User: How can a nanobody grip a site that mixes acidic side chains, which are costly to pull away from water, with hydrophobic ones that favor burial? The target is a DUF211 domain-containing protein.

Target sequence: MARGIRLLVLDVLKPHQPMVTDLALGLSELEGVDGVNITLVEIDKETENVKITIMGDNLDYEEIVRTIEEFGGVVHSIDMVAAGKRIIEEEETPQDKLEEY

Starting nanobody: EVQLQASGGGLVQAGGSLRLSCAASRSISSFLLMGWYRQAPGKQRELVASITLRGSTYYPDSVKGRFAISRDNAENTVYLQMNSLKPEDTAVYYCNTVTYDKETFWGQGTQVTVSS

A model of the two together, with the target as the first chain:
Amino acid sequence: MARGIRLLVLDVLKPHQPMVTDLALGLSELEGVDGVNITLVEIDKETENVKITIMGDNLDYEEIVRTIEEFGGVVHSIDMVAAGKRIIEEEETPQDKLEEY
Amino acid sequence: EVQLQASGGGLVQAGGSLRLSCAASRSISSFLLMGWYRQAPGKQRELVASITLRGSTYYPDSVKGRFAISRDNAENTVYLQMNSLKPEDTAVYYCNTVTYDKETFWGQGTQVTVSS
């Protein structure tokens, strides 16, 4: 069986309810999911912005999005995705400094 | 800047229906999340419906099955259909939106009063 998507890092906006704990448990029950981390990034009066990290095998992005939306959230962006047999780590590039002509 | 105009409130007998409208000053296809909230005197403002850009909806248990949120992109309007209204639904209702820039805009409230 192909490894598929193994890591997703999502930027999500949601109302305060349902709580992030309910969302984390709901996502953790999905097929292929090994673990879920939800980190609060910013909180407003009625909404919150969270970073959701999901690790597993053959993750179903559309099912994950549907689950997030069932808990009142919306995916703003995909910040990271890793797929395949081996997770390739991001490396610092030699061009991180500004170059001058 | 986004301006939101909420309307459709009024007085209705218990068991009745109302439809609220929230007209936006620009295309609602640019809104990430849209919602309806209510606030009764002496109570905290609470979410009663939300709809995402993709059309997915959320309702708390207190209104699920009675309230329905929808959007009309051509009219730049979000609706809240309220059925089987109860005196407990009496409140000022507000619409809001969150844009892709994560900015939140609110409409003026519209009063809903449900008499027994």

Expert: It has to cover the hydrophobic surface while offering partners to any charged groups it buries. All structures and binding effects here are computed predictions, not experimental findings. Numbering is sequential along each chain, with no antibody scheme. Each step makes substitutions in the running best, initially the starting nanobody, which has no reliably modelled pose on the target.

User: Do T52S, Y58T and V98W together leave the target bound more firmly than the start does?

Expert: No, less firmly, in the prediction. They shrink two CDR2 side chains and enlarge one in CDR3. Neither design docks convincingly, so no contacts explain the decline, and the start remains the running best.

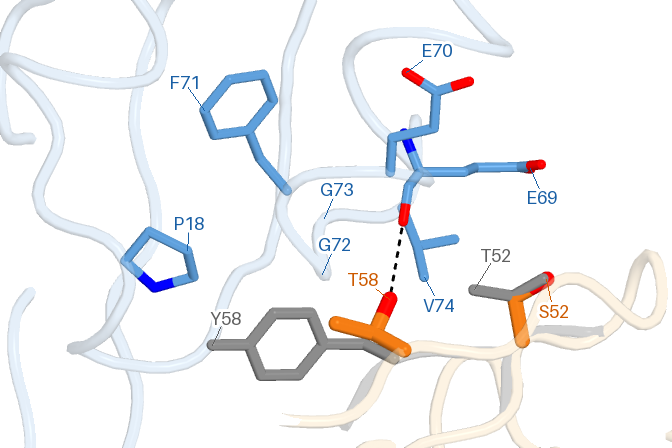
Y58T and T52S near target P18 and E69 through V74, with old side chains gray, new ones orange and target residues blue. Throughout, dashed lines are the polar contacts of just the one model drawn; only those that persist from model to model count as bonds in the text.

User: Suppose T52N alone were introduced. What would happen to binding?

Expert: It would likely improve greatly. A credible pose appears, with binder N52 hydrogen bonding to E69 on a target helix and resting against V74 on a target strand. Asparagine's amide reaches farther than threonine's hydroxyl, which may let it meet the carboxylate. T52N is carried forward.

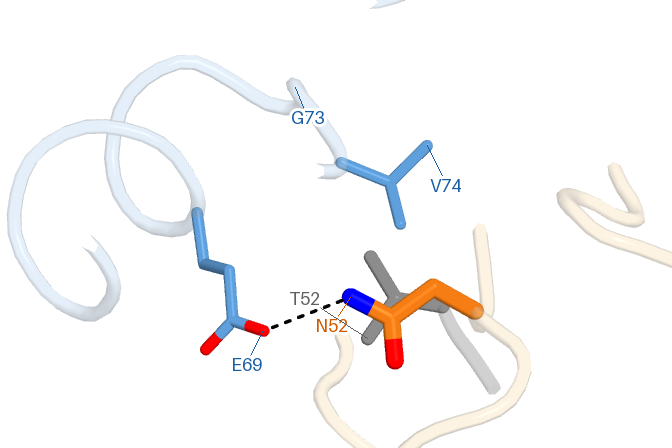
T52N with target E69, G73 and V74.

User: Does the T104K variant bind more tightly than the running best?

Expert: Yes, more tightly, as modelled. In CDR3, T104 hydrogen bonds to D44 in a target loop. Lysine lies against D44, forms a salt bridge with it and hydrogen bonds to target T47. Binder R45 also pairs with target E46, although binder L33 eases away from target L13 and V74. Positive charge seems to suit this acidic loop, and K104 stays.

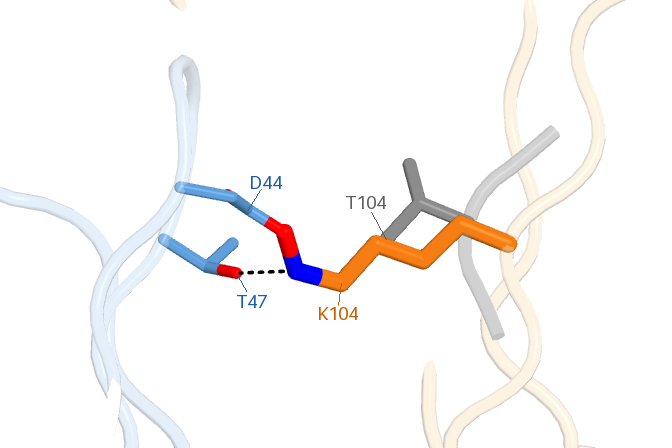
T104K with target D44 and T47.

User: What is your estimate of whether Y58D strengthens, weakens or preserves binding?

Expert: It weakens it sharply, by this estimate. Binder Y58, in CDR2, lies against target P18, E70, F71 and G72, and with aspartate there the model finds no dependable pose. Losing a broad ring while adding negative charge near target E70 could account for that. Tyrosine is retained.

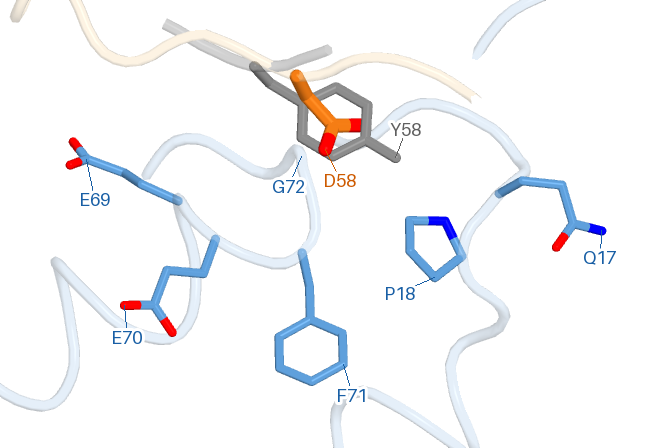
Y58D with target Q17, P18 and E69 through G72.

User: Does L33V leave the target held more firmly?

Expert: No, about as firmly, in the prediction. L33, in the binder's CDR1, only grazes target L13 and V74, while valine settles against V74. Either aliphatic side chain seems adequate for this hydrophobic patch, and the running best keeps leucine.

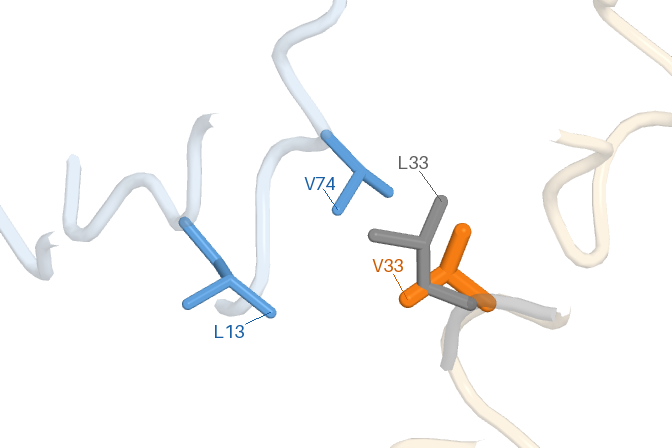
L33V with target L13 and V74.

User: Suppose L32T, N52Q and Y100F went in together. What would happen?

Expert: Binding would probably weaken greatly. In the running best, binder L32 leans on target V74 and H76, N52 bonds to target E69, and Y100 lies against target H76, with hydrogen bonding that involves the backbone. The variant has no trustworthy pose, so the damage cannot be assigned to one substitution. None is kept.

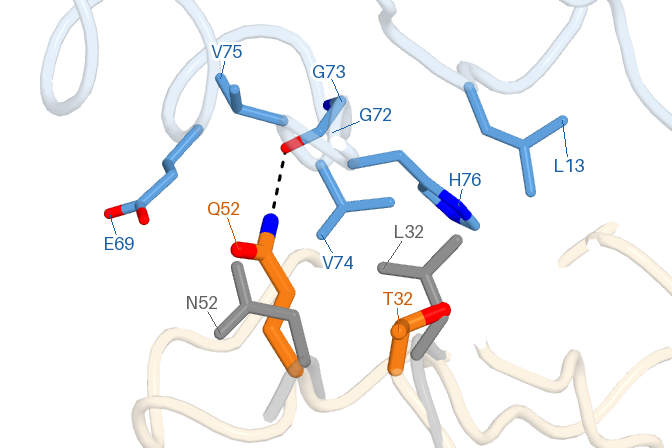
N52Q and L32T with target L13, E69 and G72 through H76.

User: Does the R54Y variant bind more tightly?

Expert: No, far less tightly, as modelled. Binder R54, in CDR2, forms salt bridges with E62 and E69 and lies along V65 and E69 on the target helix. Tyrosine gives all this up and touches target V74 instead, while binder L33 gains contact with target L13. The new packing apparently cannot replace the charge pairing, so arginine stays.

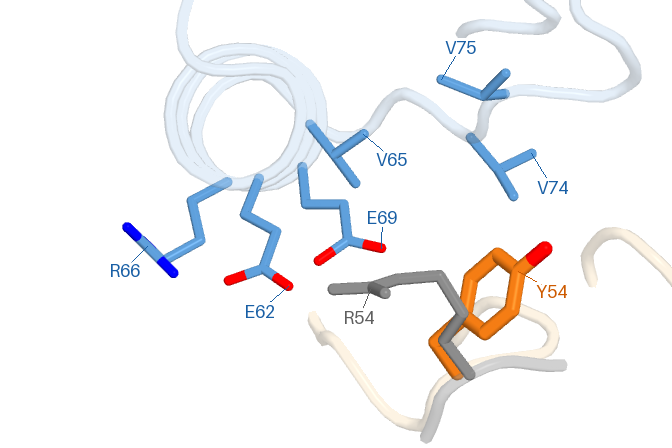
R54Y with target E62, V65, R66, E69, V74 and V75.

User: Would you estimate that L32T by itself strengthens, weakens or preserves binding?

Expert: It weakens it greatly, by this estimate. Threonine still touches target H76 and adds a hydrogen bond to it, but loses leucine's contact with target V74. Binder Y100 also loses its backbone hydrogen bond and packing with H76, while binder K102 gains contact with target N49. Leucine, which is retained, may both cover the strand and help seat CDR3.

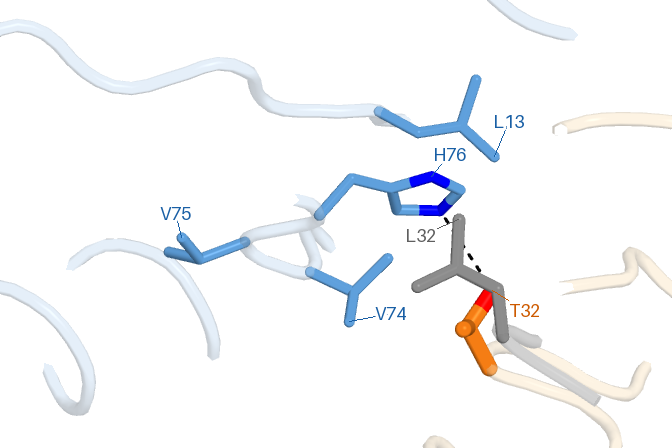
L32T with target L13, V74, V75 and H76.

User: Do R54Y, Y58Q and Y100K together give a firmer hold?

Expert: No, a much looser one is predicted, with no reliable pose. The set removes the arginine that pairs with target E62 and E69, the ring over target F71 and the ring against target H76. R54Y is harmful alone, so this step says little about the other two. All are discarded.

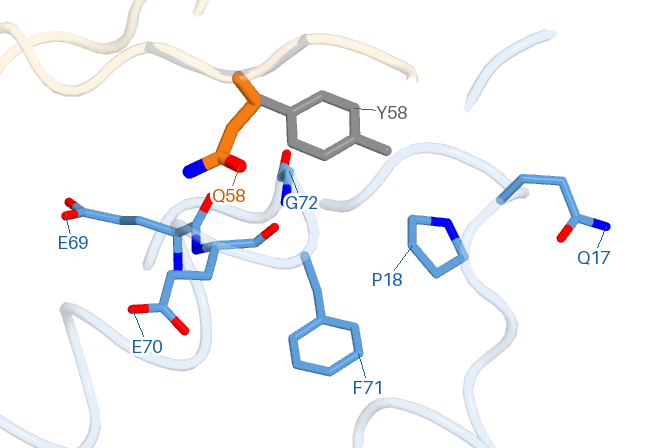
Y58Q, laid onto the earlier design's pose, with target Q17, P18 and E69 through G72.

User: Suppose K102N were introduced. What would happen to binding?

Expert: It would probably weaken a great deal. In CDR3, K102 forms a salt bridge with target D11, hydrogen bonds to target N49 and rests on target H76. Asparagine keeps only the N49 bond, and a new contact between binder L33 and target L13 does not compensate. The shorter side chain seems unable to reach D11 and H76. The running best is unchanged.

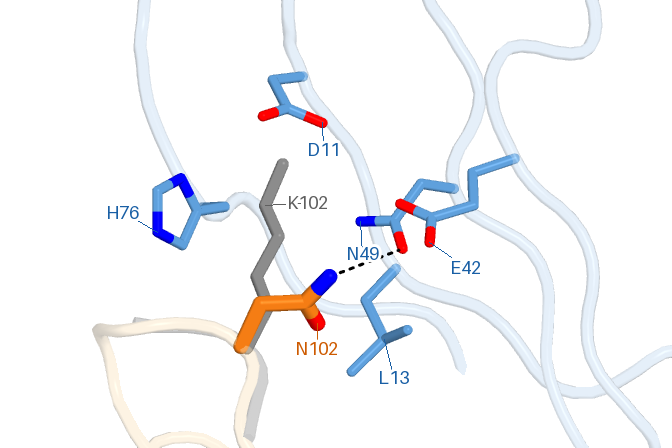
K102N with target D11, L13, E42, N49 and H76.

User: Does the variant with N52I, Y58P and K104R bind more tightly?

Expert: No, far less tightly, in the model, and its placement is uncertain. Isoleucine lacks the amide that bonds to target E69, and proline cannot spread over target E70 to G72 as tyrosine does. Arginine preserves the charge that faced target D44. The individual effects cannot be separated, and none is adopted.

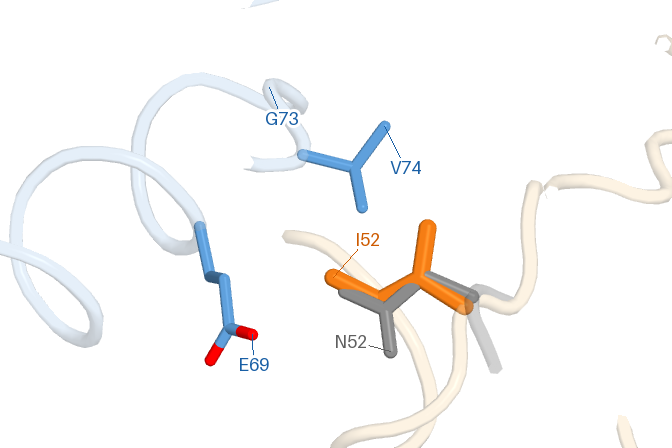
N52I, laid onto the earlier design's pose, with target E69, G73 and V74.

User: By your estimate, does R54K strengthen, weaken or preserve binding?

Expert: It weakens it severely, by this estimate, and no convincing pose remains. Lysine keeps the positive charge, so charge alone appears insufficient. Arginine's longer reach and broad guanidinium group may be what let it engage target E62 and E69 together. R54 stays.

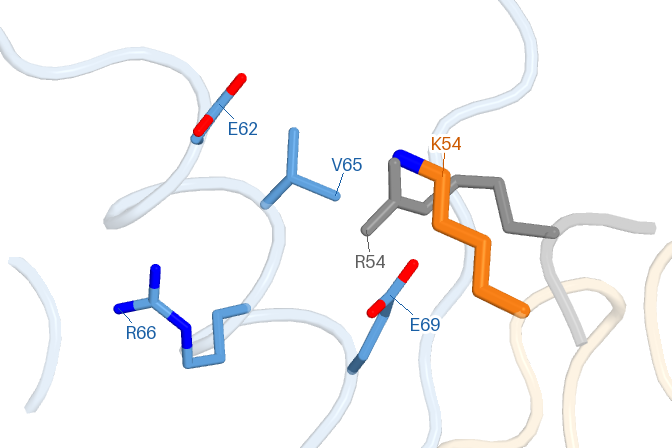
R54K with target E62, V65, R66 and E69.

User: Do L53P, G55D and K102Y together leave the target bound more firmly?

Expert: Yes, more firmly, in the prediction. Binder Y102 trades lysine's salt bridge for a hydrogen bond to target D11 and lies against target D11, L13, N49 and H76. Binder L33 gains packing on target V74, while Y58 loses target P18. CDR2 positions 53 and 55 make no lasting target contact before or after, though they could alter the loop's shape. The ring's wider coverage is a plausible contributor, but no variant isolates it. All three substitutions are carried forward.

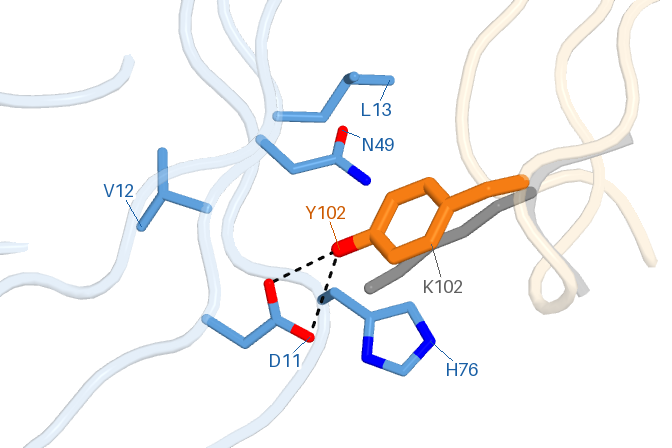
K102Y with target D11, V12, L13, N49 and H76.

User: Suppose R54H were introduced now. What would happen?

Expert: Binding would probably weaken greatly. Histidine, shorter and mostly neutral, makes no persistent contact with the target, so the salt bridges to E62 and E69 disappear. The pose shifts, and binder N52 and Y102 lose their packing on target V74 and D11, respectively. This suggests that arginine, which remains, helps position the whole nanobody.

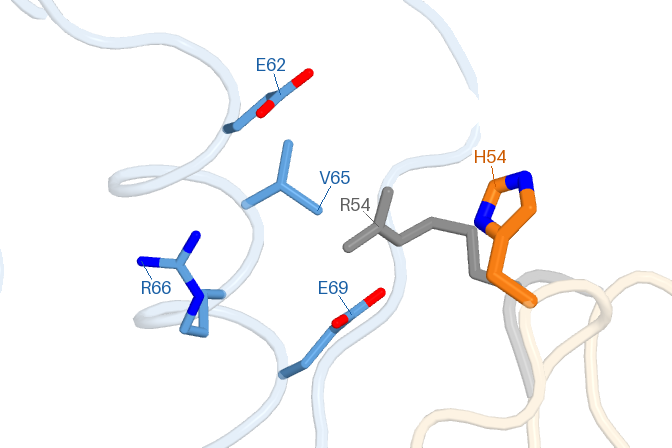
R54H with target E62, V65, R66 and E69.

User: Does the R54D variant bind more tightly than the running best?

Expert: No, far less tightly, as computed, and without a credible pose. Aspartate puts a short, negative side chain where arginine paired with target E62 and E69, probably turning attraction into repulsion. It is not kept.

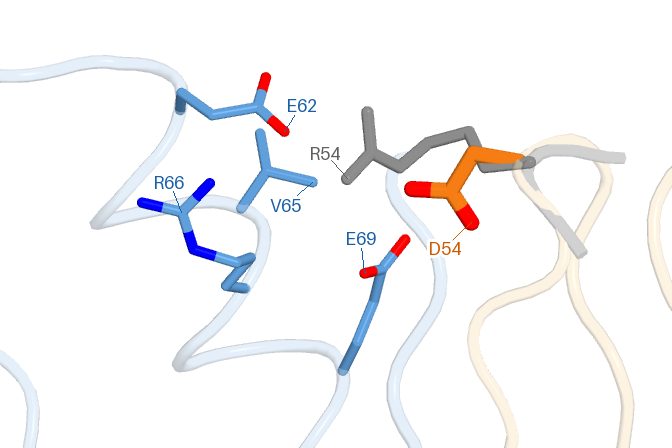
R54D, laid onto the earlier design's pose, with target E62, V65, R66 and E69.

User: Would you estimate that L33W, R54K and Y58I together strengthen, weaken or preserve binding?

Expert: They weaken it greatly, by this estimate, leaving no dependable pose. Tryptophan adds bulk where leucine meets target V74, isoleucine replaces the ring over target E70 to G72, and lysine repeats a substitution already harmful alone. R54K might explain the whole loss, and the set is dropped.

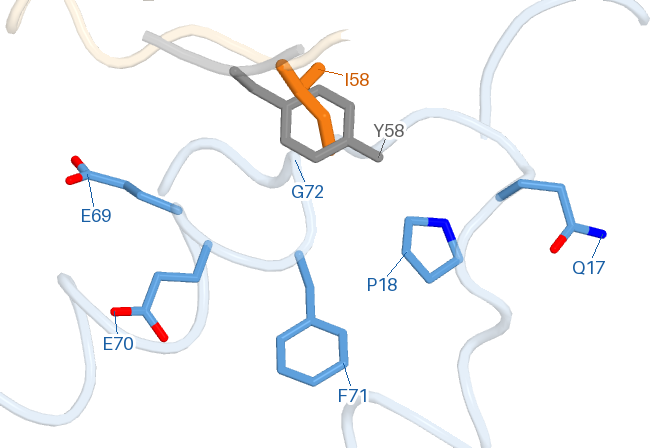
Y58I with target Q17, P18 and E69 through G72.

User: Does L33Y leave the target bound more firmly?

Expert: No, less firmly, in the prediction. Tyrosine keeps the contact with target V74 and adds one with target L13, so the contacts do not explain the decline. Since valine is tolerated, the larger ring or its hydroxyl may fit awkwardly. Leucine stays.

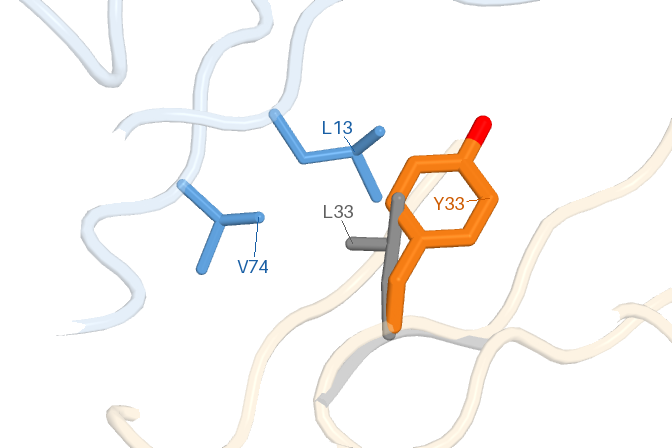
L33Y with target L13 and V74.

User: Which design is best overall, and what does this target want from a binder?

Expert: The best carries T52N, L53P, G55D, K102Y and T104K. It has a confidently modelled interface and is predicted to bind far better than the start.

Final nanobody: EVQLQASGGGLVQAGGSLRLSCAASRSISSFLLMGWYRQAPGKQRELVASINPRDSTYYPDSVKGRFAISRDNAENTVYLQMNSLKPEDTAVYYCNTVTYDYEKFWGQGTQVTVSS

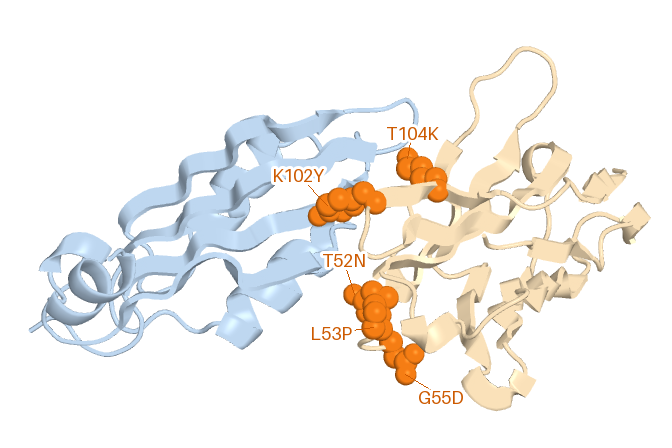
The whole final complex, with the target pale blue, the binder pale orange and side chains that differ from the start as orange spheres.

At the target's acidic helix, the predictions favor arginine at binder position 54, pairing with E62 and E69, and asparagine at 52, bonding to E69 alongside binder S56. They favor tyrosine at 58 over target E70 to G72.

On the target's strands, they favor leucine at binder position 32 against L13, V74 and H76, and a modest aliphatic side chain at 33. Binder Y100 rests on H76, though it is never varied alone. Position 102 seems to need enough reach for target D11 and H76, as lysine and tyrosine have. At the acidic loop, lysine is favored at binder position 104, where it ends up pairing with target D44 and E46, supported by framework R45.

The predictions argue against replacing binder R54, even with lysine, and against aspartate at 58, threonine at 32, asparagine at 102 and tyrosine at 33.